# Mutating a minibinder against a DUF3830 domain-containing protein

The target was a DUF3830 domain-containing protein, possibly a single domain of it, and the starting design was a 63-residue helical minibinder.

Target sequence: MIIDFIVDEKYICAIRIFEDVVPKTAAVFREQFPIRTKLQHATLVGDQLFAVLPLVIPMENLILTQDMVAQRREATGSVEGAVIFYSPRQVFGVTYSDDLAIEPLANSYIGEVIDGMTELKLVGEETWRKQDKFVELRIREAEAA

Starting binder: GEEPISQEEYRRRLAERAKRMYRRIRKELPKGSPEYLSALANLLENIFMTDNPEEILKTMLSD

In silico complex, binder last:
Amino acid sequence: MIIDFIVDEKYICAIRIFEDVVPKTAAVFREQFPIRTKLQHATLVGDQLFAVLPLVIPMENLILTQDMVAQRREATGSVEGAVIFYSPRQVFGVTYSDDLAIEPLANSYIGEVIDGMTELKLVGEETWRKQDKFVELRIREAEAA
Amino acid sequence: GEEPISQEEYRRRLAERAKRMYRRIRKELPKGSPEYLSALANLLENIFMTDNPEEILKTMLSD
């Protein structure tokens, strides 16, 4: 499953959902997307954009923030591109750079950015300055054979 | 993985992050500009989402 991350009607980046480890999350997304809502910035948490989604999603692939950060830095050198869902607050979060606070909580580690990291970083830098954007999350349709 | 950091240590780190962000706003954005006011409003919104907003504000403003 690939999700298009569209900000104010402009395609910004694509997110791959880890369907094998978050199958119930993916099923909810398949049923409920597209969703359009306010784009927010987690300024204290760090380089993370988020959207609060009106979705009840079971906790899947839970990881402590510190373990996710360590795992991604070991594998790729940065936490950027990590995508989480925090069910207690219904937060869909996308990390656009390497500054992320070590929170004493677990998130569903649901996916990663696979395209558009440069544009996502620009949106991230703008959004902590301006609270005036919408995000649309839309499942990318497979091409017909 | 290792044990999670304590709530006390996390609250301290949040206060330091708020202080750093407030310094960045004052340094990088023209005082009183629309961007300055928007960034400050967003920082305050994030602070009030915490369980210790008064402590964070005191630390942030003690600079």

The site lay mostly on the target's loops. It included the stretch around Leu44, the segment from Asp99 to Pro104, a patch around Gln66, and a helix end bearing Trp128 and Arg129. The binder met it with an N-terminal loop and two helices.

All structures and binding outcomes here were computed predictions, with nothing measured experimentally. Each round mutated the reference, meaning the best design so far, and was judged against it.

## Round 1: p.Glu2Leu

For binding to the target, p.Glu2Leu was predicted to be inconsequential. In the binder's N-terminal loop, both Glu2 and Leu2 hydrogen-bonded to target Gln66 through their backbone, an interaction that needed no particular side chain. The starting design remained the reference.

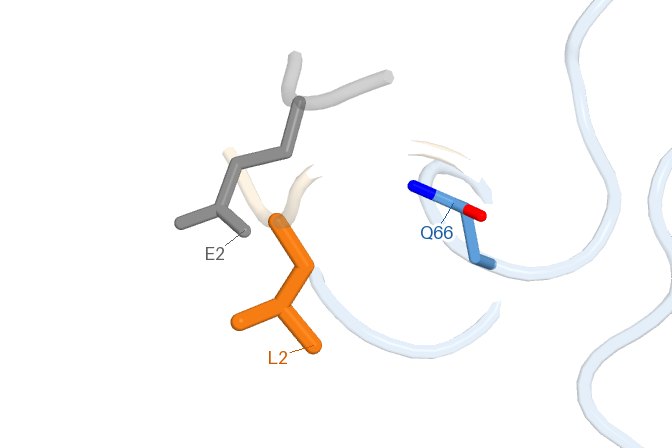
Close-up of p.Glu2Leu with target Gln66, showing the old side chain in gray, the new one in orange and the target in blue. Throughout, dashed lines are the polar contacts of just the one model drawn; only those that persist from model to model count as bonds in the text.

## Round 2: p.Ile5Arg + p.Arg17Lys + p.Ala18Ser

The p.Ile5Arg + p.Arg17Lys + p.Ala18Ser substitutions reduced predicted affinity and were dropped. On binder helix 1, Arg17 had hydrogen-bonded to the backbone of target Leu44 and Val45 and formed a salt bridge with Asp99. Lysine kept the bridge but, lacking the branched guanidinium group, lost those hydrogen bonds. Binder position 5 lost its faint contacts, while position 18 still only grazed the target. No single mutation could be blamed.

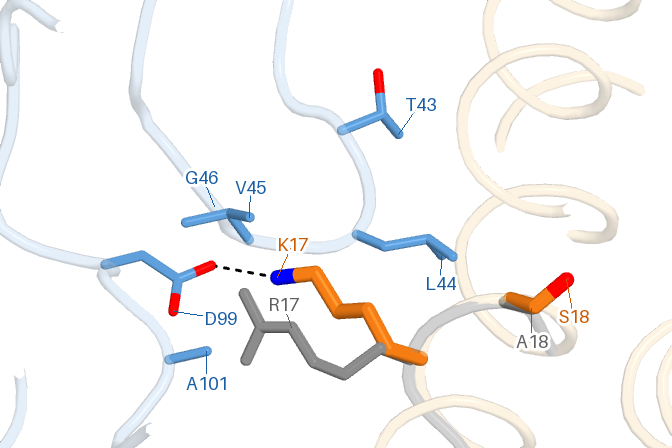
Close-up of p.Arg17Lys + p.Ala18Ser with target Leu44, Val45, Asp99 and Ala101.

## Round 3: p.Gln7His + p.Arg20Gln

Following p.Gln7His + p.Arg20Gln, the binder was expected to bind about as tightly as the reference. On helix 1, the His7 ring settled against target Pro104, which glutamine had only brushed, while neutral Gln20 gave up the salt bridge to target Asp99. These effects may have cancelled, or both been small. Neither mutation was kept.

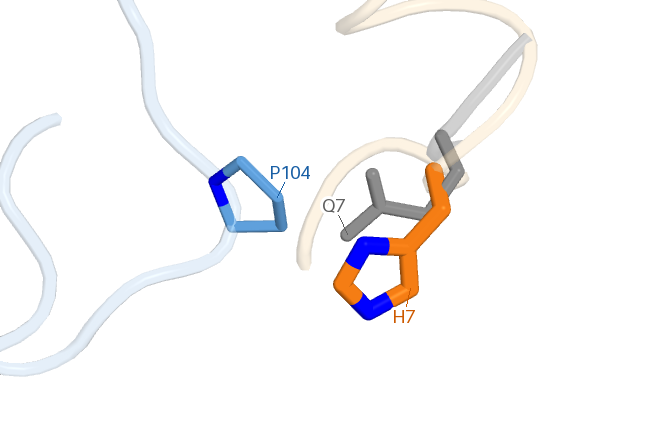
Close-up of p.Gln7His with target Pro104.

## Round 4: p.Arg24Val

For predicted binding, p.Arg24Val made little difference and was not retained. Arg24, on binder helix 1, had paired with target Glu125 and lain against Trp128, but also sat near the positive Arg129. Short, uncharged valine removed the attraction and the repulsion together, possibly an even trade.

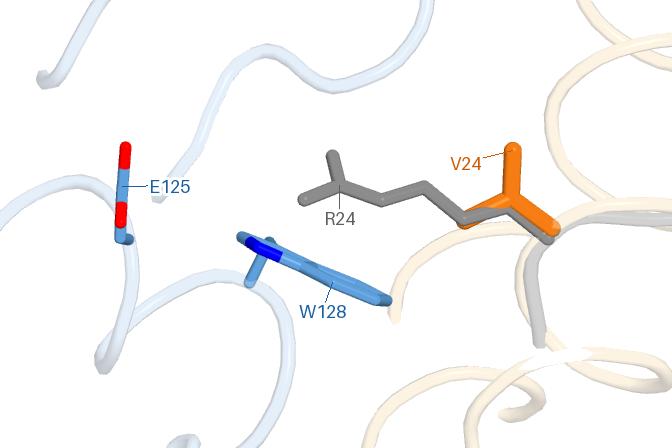
Close-up of p.Arg24Val with target Glu125 and Trp128.

## Round 5: p.Met21Gln

The p.Met21Gln substitution enhanced predicted affinity and became part of the reference. Met21, on binder helix 1, had rested against target Thr43 and Trp128. Glutamine, similar in length but tipped with an amide, kept the Thr43 contact and hydrogen-bonded to Trp128, while binder Ile25 gained contact with that tryptophan. The gain suggested that this spot suited a polar partner better than a purely greasy one.

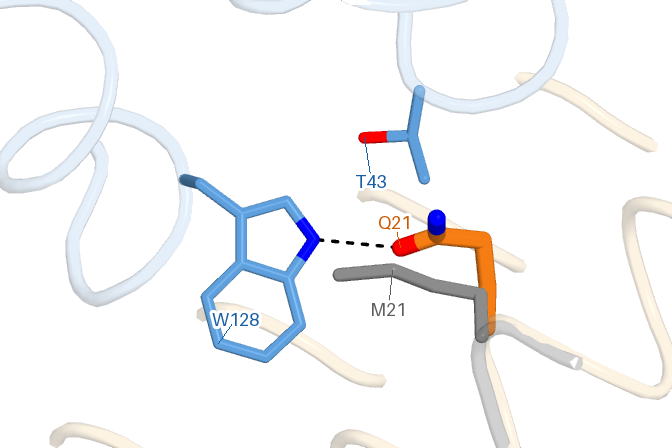
Close-up of p.Met21Gln with target Thr43 and Trp128.

## Round 6: p.Arg17Asn + p.Asn46Met + p.Thr50Met

With p.Arg17Asn + p.Asn46Met + p.Thr50Met, the binder was expected to hold the target about as tightly as before. Asn17 lost the salt bridge to target Asp99 but still hydrogen-bonded to the Leu44 backbone. On binder helix 2, Met46 traded hydrogen bonds to the target backbone for nonpolar contact with Ala42, Leu44 and Phe50. In the following binder loop, Met50 also reached target Leu44. Added packing may have offset the polar losses, and the reference stood.

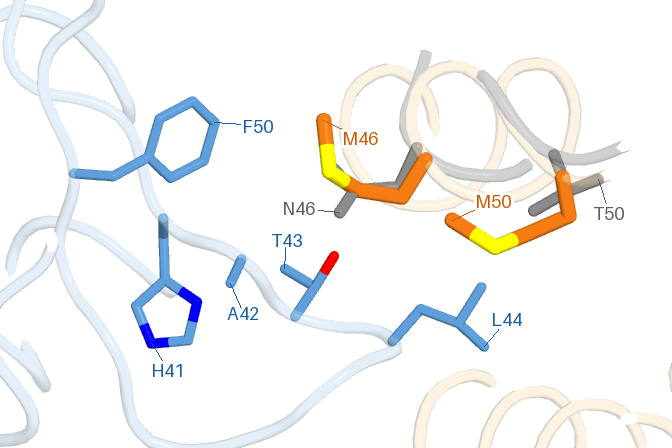
Close-up of p.Asn46Met + p.Thr50Met with target Ala42, Thr43, Leu44 and Phe50.

## Round 7: p.Ile5Gly + p.Glu28Pro + p.Glu45Gln

For predicted binding, p.Ile5Gly + p.Glu28Pro + p.Glu45Gln was very harmful, and the set was discarded. Gly5 lost isoleucine's contact with target Ile102, and the binder's N-terminal loop let go of target Gln66 and Leu64. Pro28 removed a salt bridge to target Arg129, while binder position 45 stayed marginal. A floppier loop and a proline-strained helix 1 were both plausible causes.

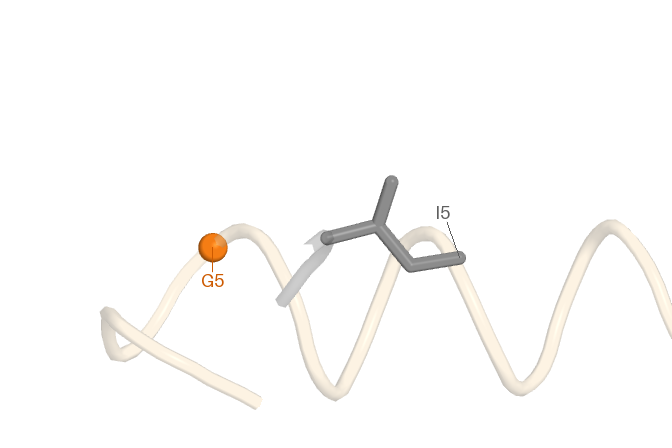
Close-up of p.Ile5Gly, with the old binder laid onto the new pose and no target residue near enough to draw.

## Round 8: p.Glu2Leu + p.Arg13Gln

The p.Glu2Leu + p.Arg13Gln substitutions raised predicted affinity, and both entered the reference. On binder helix 1, Arg13 had only skimmed target Ile102. The shorter Gln13 nestled against Ala101 and Ile102 and hydrogen-bonded to the Ile102 backbone. Binder position 2 lost its bond to target Gln66. Since p.Glu2Leu alone had been neutral earlier, glutamine was the likelier source of the gain.

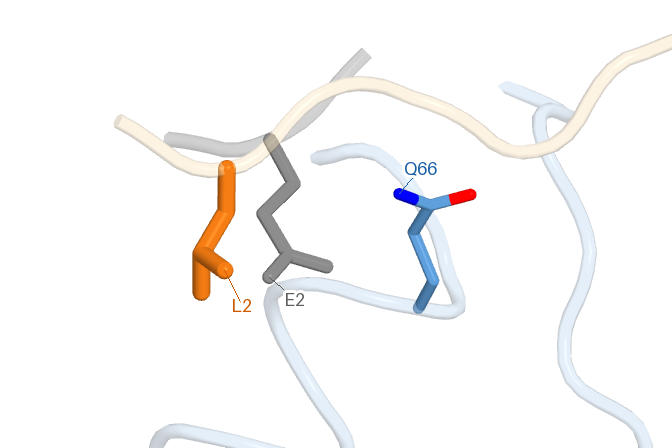
Close-up of p.Glu2Leu with target Gln66.

## Round 9: p.Leu2Arg + p.Ala39Val + p.Met49Glu

Following p.Leu2Arg + p.Ala39Val + p.Met49Glu, the binder was predicted to bind more tightly, and all three were carried forward. Arg2 formed a salt bridge with target Asp67, where leucine had made no lasting contact. On binder helix 2, the bulkier Val39 pressed against target Trp128 and Arg129, which alanine had scarcely reached. Glu49 gave up methionine's contacts with target Arg89. The credit could not be divided among them.

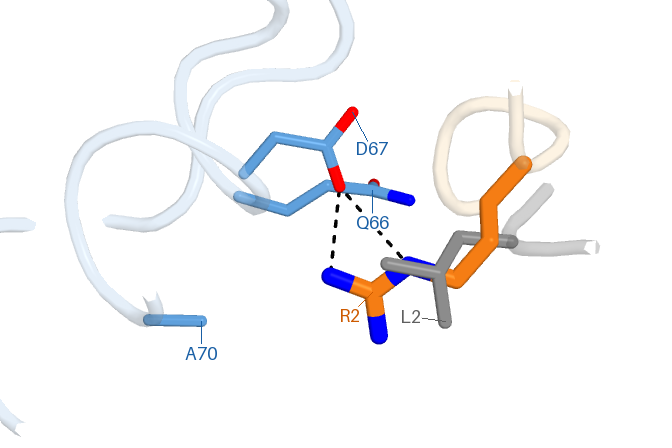
Close-up of p.Leu2Arg with target Gln66, Asp67 and Ala70, with the old binder laid onto the new pose.

## Round 10: p.Gln13Pro + p.Gln21Tyr + p.Asn46Ala

For binding, p.Gln13Pro + p.Gln21Tyr + p.Asn46Ala was predicted to be severely harmful, and none was kept. Each mutation removed a hydrogen-bonding amide from the binder. Pro13 lost touch with target Ala101 and Ile102 and may have bent helix 1. Tyr21 still met target Trp128, and Ala46 still met target Leu44, but neither made a hydrogen bond. Packing alone seemed a poor replacement here.

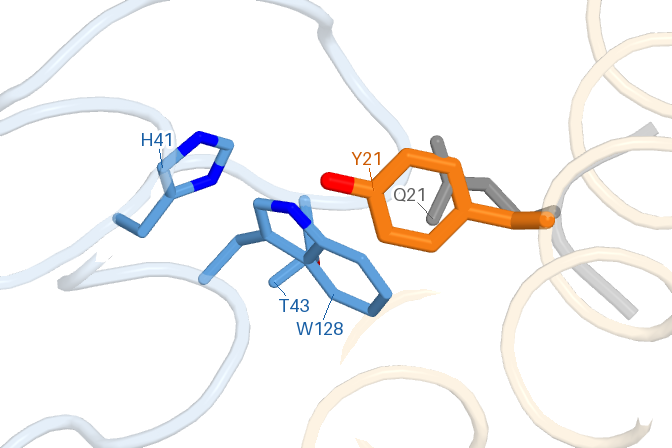
Close-up of p.Gln21Tyr with target His41, Thr43 and Trp128.

## Round 11: p.Arg23Lys

The p.Arg23Lys substitution was neutral with respect to predicted affinity and was not adopted. The swap preserved the positive charge on binder helix 1, and neither side chain engaged the target consistently.

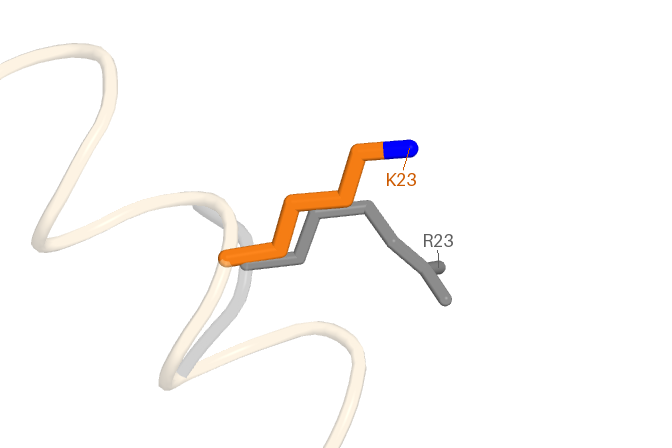
Close-up of p.Arg23Lys, with no target residue near enough to draw.

## Round 12: p.Leu14Met + p.Thr50Tyr + p.Asp63Asn

After p.Leu14Met + p.Thr50Tyr + p.Asp63Asn, the binder was expected to bind much like the reference, which stayed in place. On helix 1, Met14 kept leucine's contact with target Leu44 and extended to Ala101. Binder Tyr50 also reached target Leu44, while the C-terminal residue remained uninvolved. Extra bulk around that leucine brought no evident benefit.

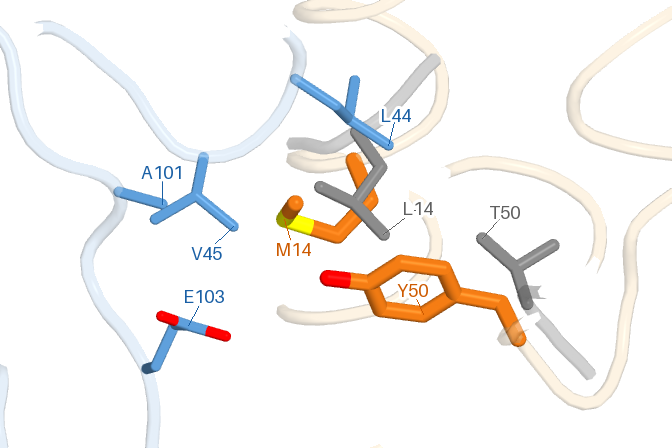
Close-up of p.Leu14Met + p.Thr50Tyr with target Leu44, Val45, Ala101 and Glu103.

## Round 13: p.Arg2Leu + p.Thr50Tyr

For modelled binding, p.Arg2Leu + p.Thr50Tyr was harmful, so the pair was dropped. Binder Leu2 replaced the salt bridge to target Asp67 with backbone hydrogen bonds to Gln66 and Asp67, and Tyr50 again leaned on target Leu44. Elsewhere, binder Pro4 lost target Pro104 and binder Tyr10 lost target Ile102. The lost bridge or this loosened packing could have contributed.

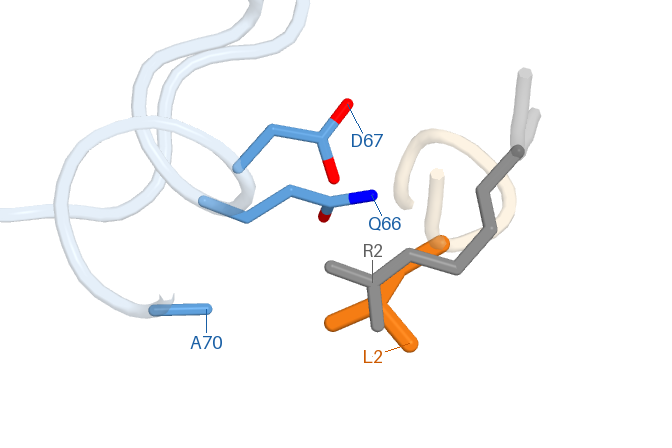
Close-up of p.Arg2Leu with target Gln66, Asp67 and Ala70.

## Round 14: p.Gln13Leu

The p.Gln13Leu substitution lowered predicted affinity, and glutamine stayed. Binder Leu13 still touched target Ile102 but could not hydrogen-bond to its backbone, and it lost Ala101. Binder Ile5 also slipped from target Gln66 and Pro104. As a lone mutation, it supported the inference that position 13 needed a well-placed amide as well as bulk.

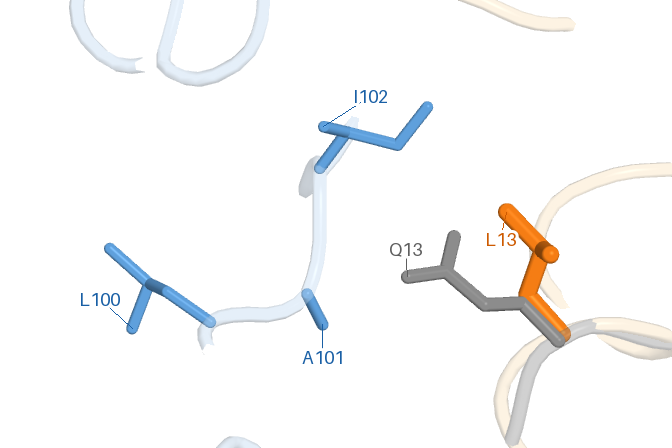
Close-up of p.Gln13Leu with target Leu100, Ala101 and Ile102.

## Round 15: p.Arg17Leu + p.Glu28His + p.Val39Ile

Following p.Arg17Leu + p.Glu28His + p.Val39Ile, the binder was predicted to bind far less tightly, and the set was rejected. Binder Leu17 lay against target Leu44, Val45 and Gly46 with neither arginine's hydrogen bonds nor its Asp99 salt bridge. Binder His28 gained contacts with target Trp128 and Arg129, while Ile39 kept only Trp128. Covering polar target backbone without bonding to it may have been costly, though this was not isolated.

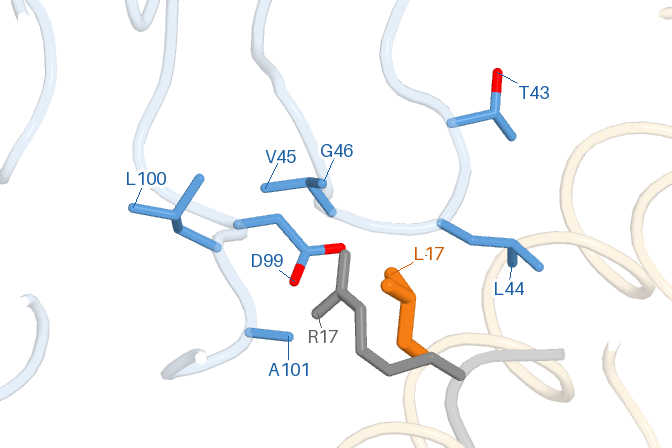
Close-up of p.Arg17Leu with target Leu44, Val45, Gly46 and Asp99.

## Round 16: p.Arg2Leu + p.Arg23Lys + p.Tyr36Phe

For binding, p.Arg2Leu + p.Arg23Lys + p.Tyr36Phe was computed to be inconsequential, leaving the reference unchanged. Binder positions 23 and 36 had no persistent target contact before or after. Leu2 again lost the salt bridge to target Asp67, so that bridge appeared dispensable and was unlikely to explain round 13 by itself.

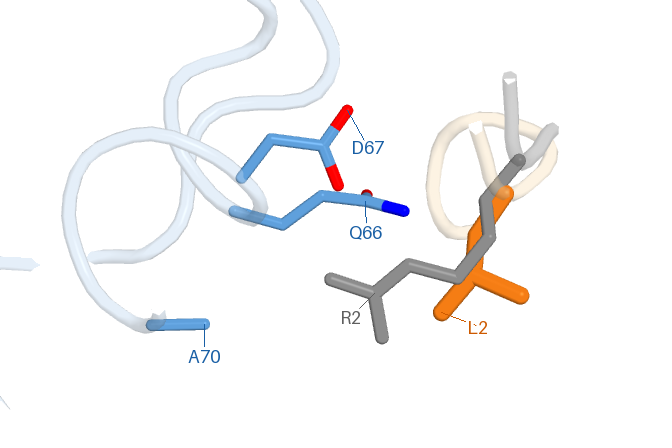
Close-up of p.Arg2Leu with target Gln66, Asp67 and Ala70.

## Round 17: p.Arg24Leu + p.Glu35Asp

The p.Arg24Leu + p.Glu35Asp substitutions reduced predicted affinity and were not kept. Binder Leu24 stayed against target Trp128 but lost the Glu125 salt bridge. On binder helix 2, the shorter Asp35 gained salt bridges to target Arg129 and Lys130. Because valine at position 24 had been tolerated earlier, the contacts did not clearly explain the decline.

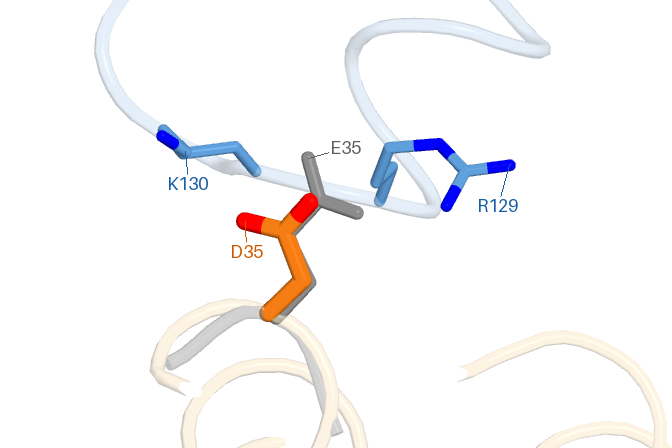
Close-up of p.Glu35Asp with target Arg129 and Lys130.

## The final design and what the target favored

The best design came from round 9 and carried p.Glu2Arg + p.Arg13Gln + p.Met21Gln + p.Ala39Val + p.Met49Glu. It was predicted to bind far better than the starting design, with a confidently modelled interface.

Final binder: GREPISQEEYRRQLAERAKRQYRRIRKELPKGSPEYLSVLANLLENIFETDNPEEILKTMLSD

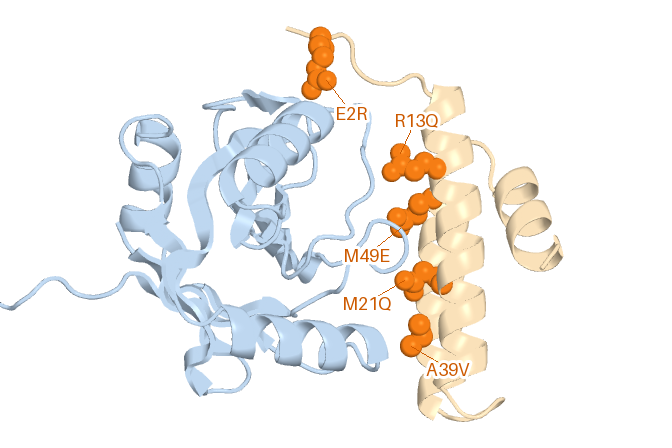
The final complex, with the target in pale blue, the binder in pale orange and side chains differing from the start as orange spheres.

Above all, the predictions favored polar side chains that both packed and hydrogen-bonded. The best-supported were binder Gln13, against the target's Ile102 backbone, and binder Gln21, against target Trp128. Binder Arg17 and Asn46 bonded to the target backbone at Leu44, and Arg17 also paired with Asp99. Replacing those two was tolerated only in a design that added methionines near that leucine.

Nonpolar contacts surrounded these bonds. Binder Pro4, Ile5 and Tyr10 covered the target's Ile102 to Pro104 stretch, binder Leu14 and Leu43 met target Leu44, and binder Ile25, Leu29 and Val39 met target Trp128. The salt bridges from binder positions 2, 20 and 24 each seemed expendable in at least one design.

The predictions argued against nonpolar replacements for the two glutamines and against extra bulk at binder position 50 as a route to improvement. On evidence from combined mutations only, they also disfavored leucine at binder position 17, glycine at position 5 and proline in helix 1.